Student: What are the two sequences?

Tutor: The target is the eukaryotic large ribosomal subunit protein eL22: MAPTKQVKGTGRAQSGKSKKKKTTLRYMIDCTHPVEDGIMDVANFEKYLHERIKVEGKTNNFGTAVALERNKNKITLTSEIPFSKRYLKYLTKKYLKKNNLRDWLRVVASTKEAFELRYFQINQDEEEEEGDE

The starting binder is a nanobody, numbered sequentially: QVQLQESGGGLVQAGGSLRLSCTASGRTDSINLMGWFRQAPGKEREFVATVLIRTGRTDYADSVKGRFTISRDNAKNTVYLQMNSLKPEDTAVYYCAALTVNLALGNQQETYWGQGTQVTVSS

Modelled complex:
């Protein structure tokens, strides 16, 4: 279960618009640096995401709602349902911790729709890692 | 399985220099990456510099670029941190760290830490 809740539920997400709109969300994680340096296996990370992402509260429930694609060392998530960038960052941080890479790598926003795994930190990301347990 | 021993810390005036050393022992053949981190009182440990053992490629925190240089001597299983133009803000315990990696055995990574060496920069 996601520790952050899908936060929009606290007074906002209950009745979005009066009409259903399809919005395709697309997020990318650039793993190039650690993979090229030989400290991370991008296929292992993609498998982790496949297994850990919850859709409608369940893992292994992608269906047609969520897809993962990998091109070289970049993983792209496409979602036809609401899906938060913060949730993807959270899972990526958990992966780094599980694989003992958290001391070396940070998950850094590179664009509004993308993250990059980098060796050096931005203070903002260090503060977000404090609460990971 | 890997042990790290730092040396070279001490007291130095602002603007001065120090060189830290970190020697790895034990099962050093799997070390992919070594680096330095530091922790000032009341602050979280922060990244300073890394070097890839096989290629020598380096990375630095922005706060130390141009002042600090990490280097390696693979024959001695040792990495160095040359610290120039030191500032009081560089005062911290400096920790050596090593990352061992074995991707062929199911993505096995482990981090080993030294005990730390104190660097104090007086104004």
């Amino acid at each position: 279960m996601a520790p952050t809740k899908q936060v929009k539920g606290t007074g906002r997400a209950q009745s979005g618009k009066s009409k259903k709109k399809k919005t395709t969300l697309r997020y990318m994680i650039d793993c190039t640096h650690p993979v090229e340096d030989g400290i991370m296996d991008v296929a292992n990370f993609e498998k982790y995401l496949h297994e850990r992402i919850k859709v409608e509260g369940k893992t292994n429930n992608f269906g047609t709602a969520v897809a993962l694609e990998r091109n070289k060392n970049k993983i792209t998530l496409t979602s036809e349902i609401p899906f938060s960038k913060r949730y993807l960052k959270y899972l990526t941080k958990k992966y780094l911790k599980k694989n003992n890479l958290r001391d070396w790598l940070r998950v850094v926003a590179s664009t509004k729709e993308a993250f990059e795994l980098r060796y050096f930190q931005i203070n903002q990301d260090e503060e977000e890692e404090e609460g990971d347990e | 399985q890997v042990q790290l021993q730092e040396s070279g810390g001490g007291l130095v005036q602002a603007g001065g220099s120090l060189r830290l050393s970190c020697t790895a022992s034990g099962r050093t053949d799997s070390i992919n990456l070594m680096g330095w981190f530091r922790q000032a009182p009341g602050k979280e440990r922060e990244f300073v510099a890394t070097v890839l053992i096989r290629t020598g490629r380096t990375d630095y925190a922005d706060s130390v670029k141009g002042r600090f240089t990490i280097s390696r001597d693979n024959a001695k299983n040792t990495v160095y941190l040359q610290m120039n133009s030191l500032k009081p803000e560089d005062t911290a315990v400096y920790y050596c760290a090593a990352l061992t990696v074995n991707l062929a055995l199911g993505n096995q990574q482990e981090t080993y830490w030294g005990q730390g060496t104190q660097v104090t920069v007086s104004s």

Student: Where do they meet?

Tutor: The site combines the target's acidic Glu36 and Asp37, its hydrophobic Ile39, Leu101 and Trp104, and a stretch from Tyr119 to Ile122. The binder starts with CDR3 against Ile39, Leu101 and Trp104, and CDR2 near Asp37. Every structure and every gain, loss or tie here is a computational estimate, not a measurement.

Student: I'm thinking about Gln109 to Val in the binder's CDR3. Worth it?

Tutor: Not for binding; little change is expected. Valine loses a hydrogen bond to target Ile39 but keeps the backbone bond to Asn100 and contact with Leu101, so glutamine looks dispensable. The starting sequence remains the working design.

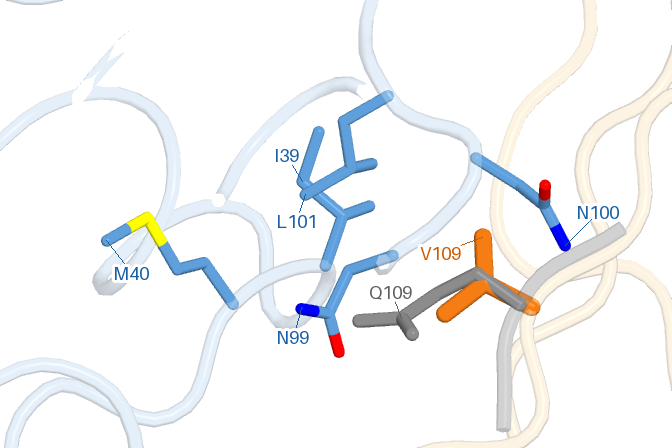
Gln109 to Val near target Ile39, Asn100 and Leu101, with the old side chain gray, the new orange and target residues blue. Dashes in these pictures mark polar contacts in a single prediction; the description keeps to bonds found in a majority of the models.

Student: Is Thr111 to Tyr, in CDR3, better, worse or the same?

Tutor: Far worse, by prediction. Threonine hydrogen-bonds to target Trp104 and the Asn100 backbone. Tyrosine yields no reliable docking, perhaps because its ring cannot fit.

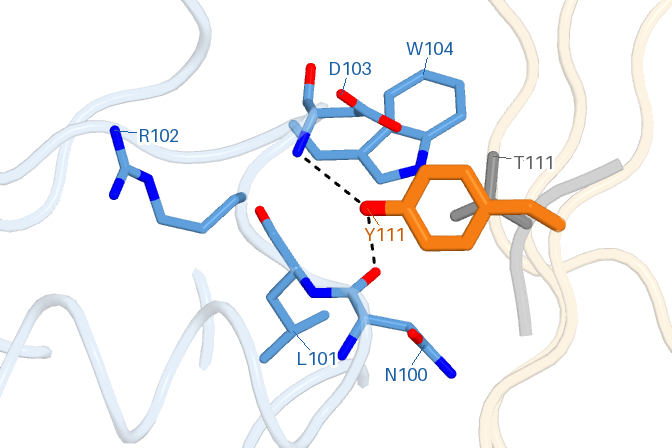
Thr111 to Tyr near target Asn100 and Trp104.

Student: Does Ala97 to Tyr with Leu99 to Phe gain or lose affinity?

Tutor: It loses much of its predicted affinity. Both original CDR3 residues touch target Trp104, and the variant has no trustworthy binding position. Either ring might overcrowd that spot.

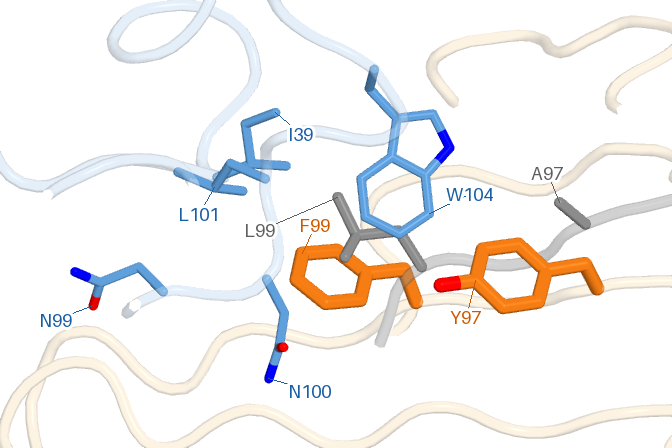
Ala97 to Tyr and Leu99 to Phe near target Ile39, Leu101 and Trp104.

Student: Imagine Leu99 to Met with Gln109 to Ala. How would affinity compare?

Tutor: Predicted affinity is higher, and this becomes the working design. Methionine keeps leucine's contacts with target Ile39, Leu101 and Trp104, while alanine retains only the backbone bond to Asn100. Flexible methionine may fit better beside a smaller neighbor, but neither edit alone can be credited.

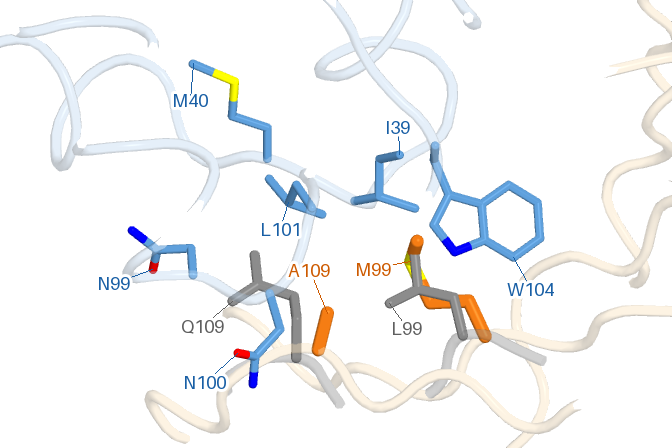
Leu99 to Met and Gln109 to Ala near target Ile39, Asn100, Leu101 and Trp104.

Student: Which way does binding move with Val101 to Ser in CDR3?

Tutor: Downward, in the prediction. Valine rests against target Ile39, whereas serine only grazes Gly38, so a useful hydrophobic contact appears lost.

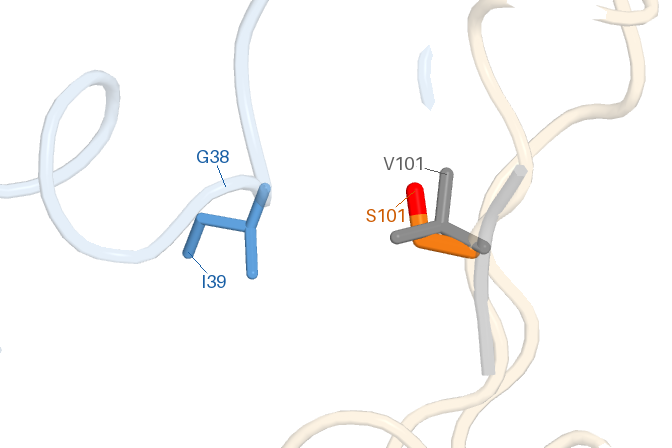
Val101 to Ser near target Gly38 and Ile39.

Student: Is Thr50 to Ile, in CDR2, worthwhile?

Tutor: Not for binding, which is expected to stay about level. Isoleucine keeps the contact with target Trp104 and reaches Tyr119, but binder Asp59 leaves Tyr119, possibly an even trade. Threonine stays.

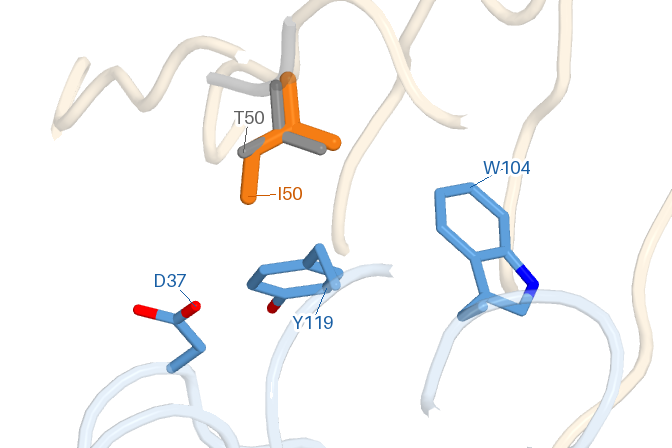
Thr50 to Ile near target Trp104 and Tyr119.

Student: Is Leu33 to Trp with Ala109 to Gln better, worse or the same?

Tutor: Much worse, by prediction, with no dependable complex. CDR1's Leu33 sits against target Ile39 and Trp104, and Ala109 bonds to Asn100. The starting design accommodates glutamine, so bulky tryptophan is the likelier cause.

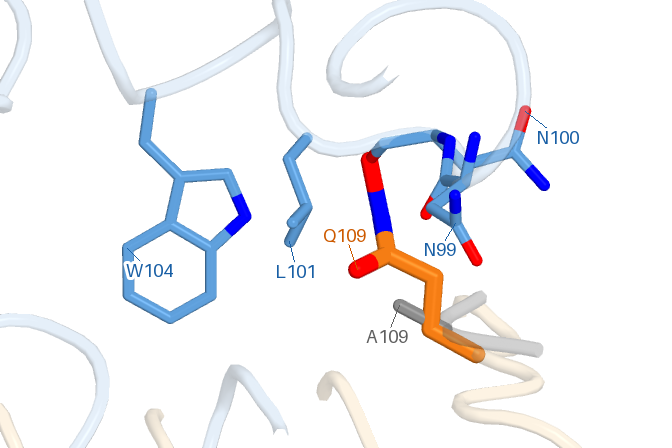
Ala109 to Gln near target Asn100 and Leu101.

Student: Does Thr111 to Asn gain or lose affinity?

Tutor: Neither; predicted affinity is roughly conserved. Asparagine gives up packing against target Trp104 but keeps the hydrogen bond to it and adds one to the Asn100 backbone. A small polar residue seems sufficient. The working design is unchanged.

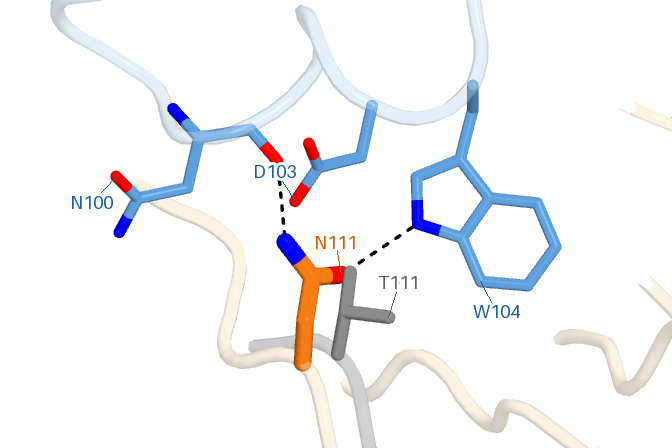
Thr111 to Asn near target Asn100 and Trp104.

Student: How would Ala97 to Val with Ala98 to Met compare?

Tutor: Computed affinity is lower. Valine still touches target Trp104, but methionine loses alanine's faint contact there. The binder shifts and its Leu33 leaves target Ile39, suggesting that the added CDR3 bulk disturbs the fit.

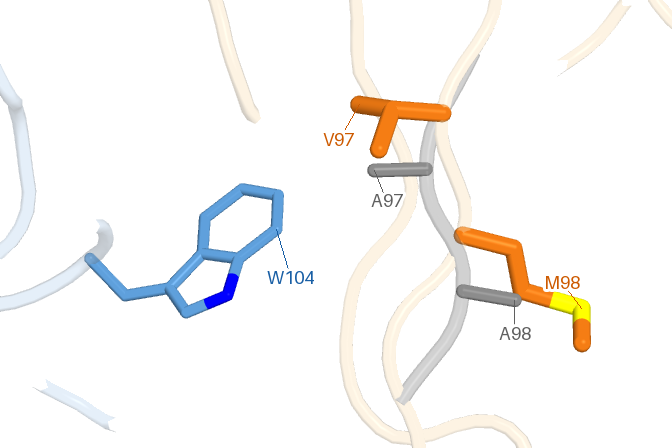
Ala97 to Val and Ala98 to Met near target Trp104.

Student: Where does binding go with Arg54 to Ala and Asp59 to Arg, both in CDR2?

Tutor: Upward, as modelled, so both carry forward. Position 54 has no steady contact either way. Asp59 simply touches target Tyr119; arginine keeps that, hydrogen-bonds to His33 and forms salt bridges with Glu36 and Asp37, while binder Arg57 loses its Asp37 bridge. Charge matching plausibly explains the gain, though the edits come together.

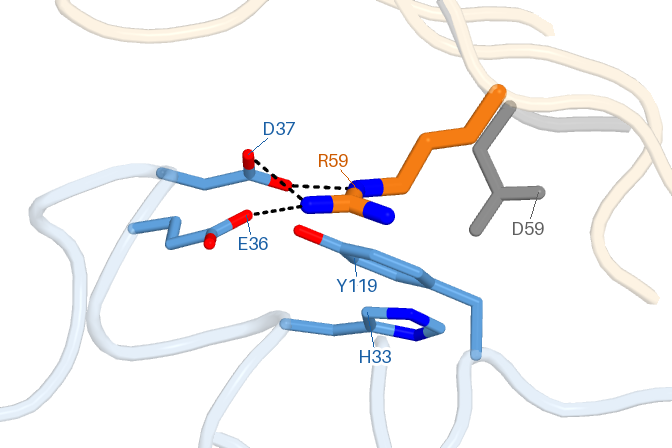
Asp59 to Arg near target His33, Glu36, Asp37 and Tyr119.

Student: What about Leu33 to Glu with Val101 to Tyr? Worth it?

Tutor: Probably not; binding is predicted to fall. Tyrosine keeps contact with target Ile39 and hydrogen-bonds to its backbone. Glutamate bonds to Tyr119 but loses Ile39 and brings negative charge near Asp37. That repulsion may outweigh the new bonds.

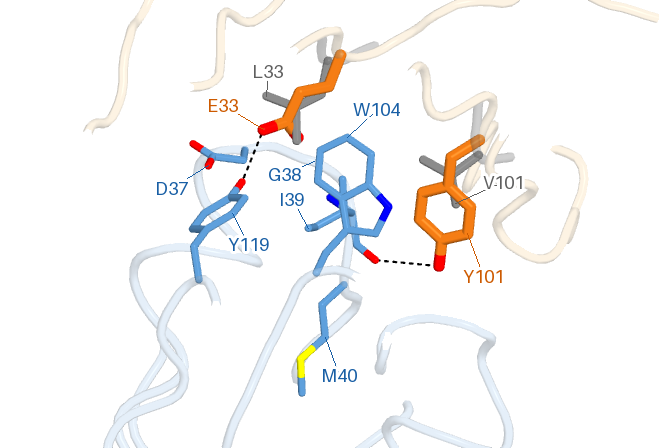
Leu33 to Glu and Val101 to Tyr near target Asp37, Ile39 and Tyr119.

Student: Is reverting Arg59 to Asp and Met99 to Leu better, worse or the same?

Tutor: Worse, by prediction. Leucine touches the same target residues as methionine, but aspartate loses the His33 bond and both salt bridges, making position 59 the stronger suspect.

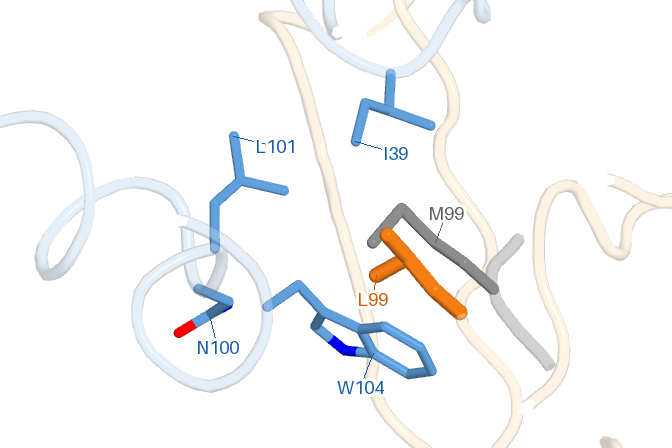
Met99 to Leu near target Ile39, Leu101 and Trp104.

Student: Does Ala97 to Phe gain or lose affinity?

Tutor: Predicted affinity drops sharply, and no credible docking emerges. Alanine already touches target Trp104, so there is probably no room for a ring. This single edit fits the earlier losses involving tyrosine and valine here.

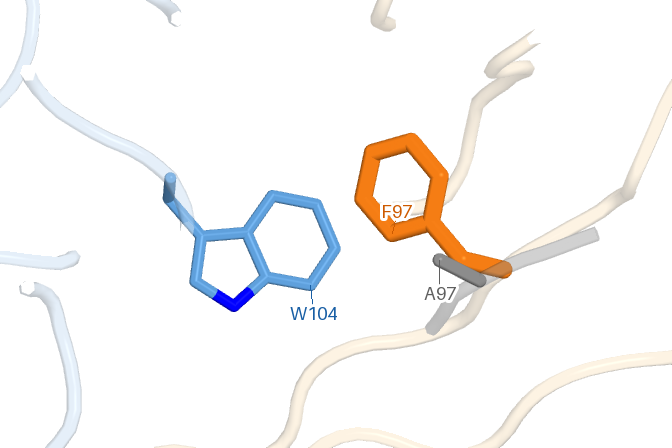
Ala97 to Phe near target Trp104.

Student: Imagine Arg59 to Asp with Asn107 to Phe. How would that compare?

Tutor: Expected affinity is lower. In CDR3, phenylalanine trades a hydrogen bond to target Tyr95 for packing along Gly38 to Asp41. Aspartate again forfeits arginine's salt bridges, which may mask whatever phenylalanine does.

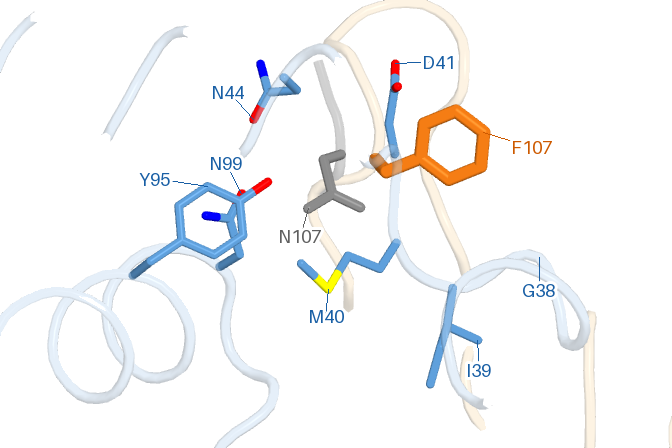
Asn107 to Phe near target Gly38 to Asp41 and Tyr95.

Student: Which direction does Thr50 to Asp take binding?

Tutor: Steeply downward, as computed. Threonine lies against target Trp104, while aspartate makes no lasting contact. Since isoleucine is tolerated, the likely problem is a charge in hydrophobic surroundings.

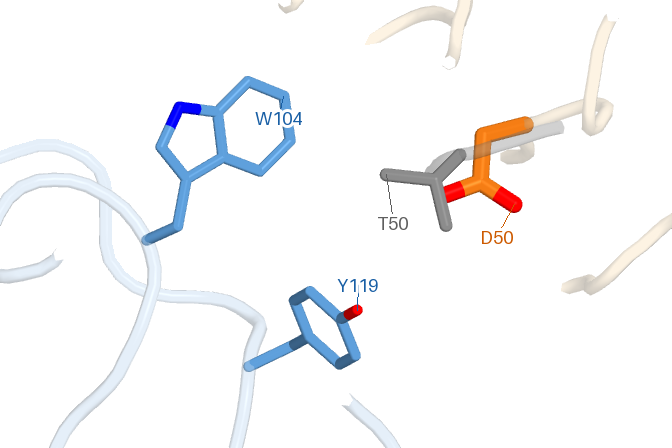
Thr50 to Asp near target Trp104 and Tyr119.

Student: Is Leu33 to Gly worth making?

Tutor: Probably not; a large fall in binding is predicted. Leucine spans target Ile39, Trp104 and Tyr119, whereas glycine only brushes Trp104, presumably leaving a hole in the interface.

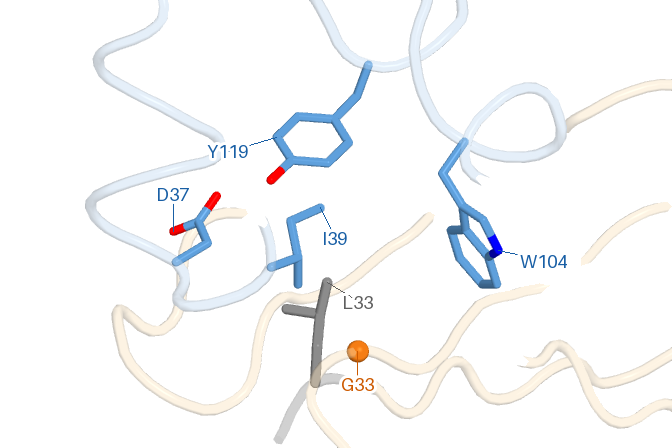
Leu33 to Gly near target Ile39, Trp104 and Tyr119.

Student: Is Leu52 to Ala, in CDR2, better, worse or the same?

Tutor: Better, by prediction, and it joins the working design. Alanine still touches target Asp37, and binder Asn32 gains a hydrogen bond to the Gly38 backbone. Less hydrophobic bulk beside an acid may help, though the contacts only partly explain the gain.

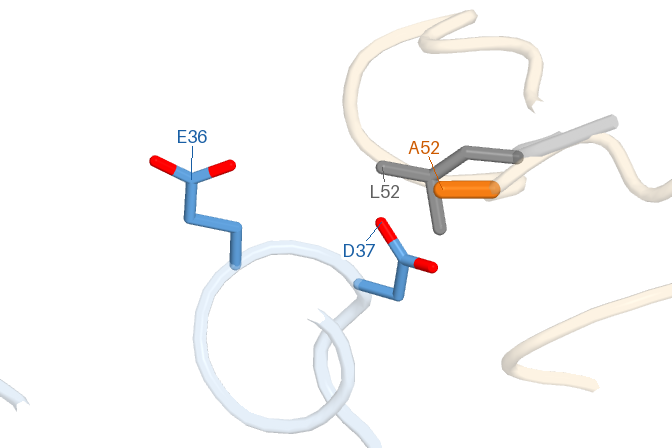
Leu52 to Ala near target Glu36 and Asp37.

Student: Does Gly106 to Ser with Thr111 to Ile gain or lose affinity?

Tutor: It loses heavily in predicted affinity. CDR3 position 106 makes no steady contact either way. Isoleucine touches target Asp103 and Trp104 but cannot make the hydrogen bond that threonine and asparagine share. That may be the cause, although replacing glycine could also strain the loop.

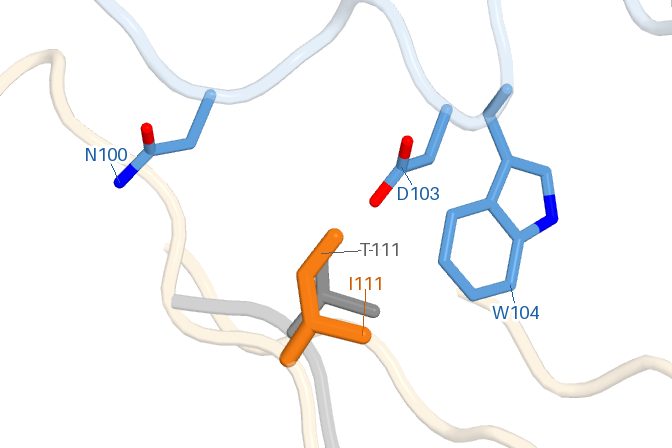
Thr111 to Ile near target Asp103 and Trp104.

Student: Which design comes out best?

Tutor: The one carrying Leu52 to Ala, Arg54 to Ala, Asp59 to Arg, Leu99 to Met and Gln109 to Ala. Its interface is modelled confidently, and its predicted binding is far better than at the start: QVQLQESGGGLVQAGGSLRLSCTASGRTDSINLMGWFRQAPGKEREFVATVAIATGRTRYADSVKGRFTISRDNAKNTVYLQMNSLKPEDTAVYYCAAMTVNLALGNQAETYWGQGTQVTVSS

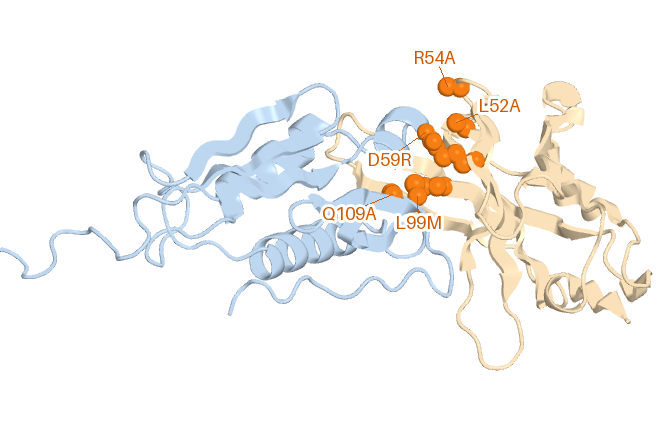
The final complex, with the target pale blue, the binder pale orange and side chains that differ from the start as orange spheres.

Student: So what does this target want from a binder?

Tutor: The predictions favor a close hydrophobic fit around target Ile39, Leu101 and Trp104. On the binder, that means leucine at 33, tiny alanine at 97, methionine at 99, valine at 101, and threonine or isoleucine at 50. Position 111 suits a small hydrogen-bonding partner for Trp104, while 109 can be small because it bonds through its backbone.

At the target's acidic Glu36 and Asp37, they favor arginine at binder position 59, with alanine at 52. Binder framework residues, including Glu46 and Phe47, add contacts along target Tyr119 to Ile122, though no round edits them.

They disfavor aromatic rings at binder positions 97 and 111, and probably 33, negative charge at 50 and probably at 33 and 59, and stripping away the hydrophobic side chains at 33 or 101.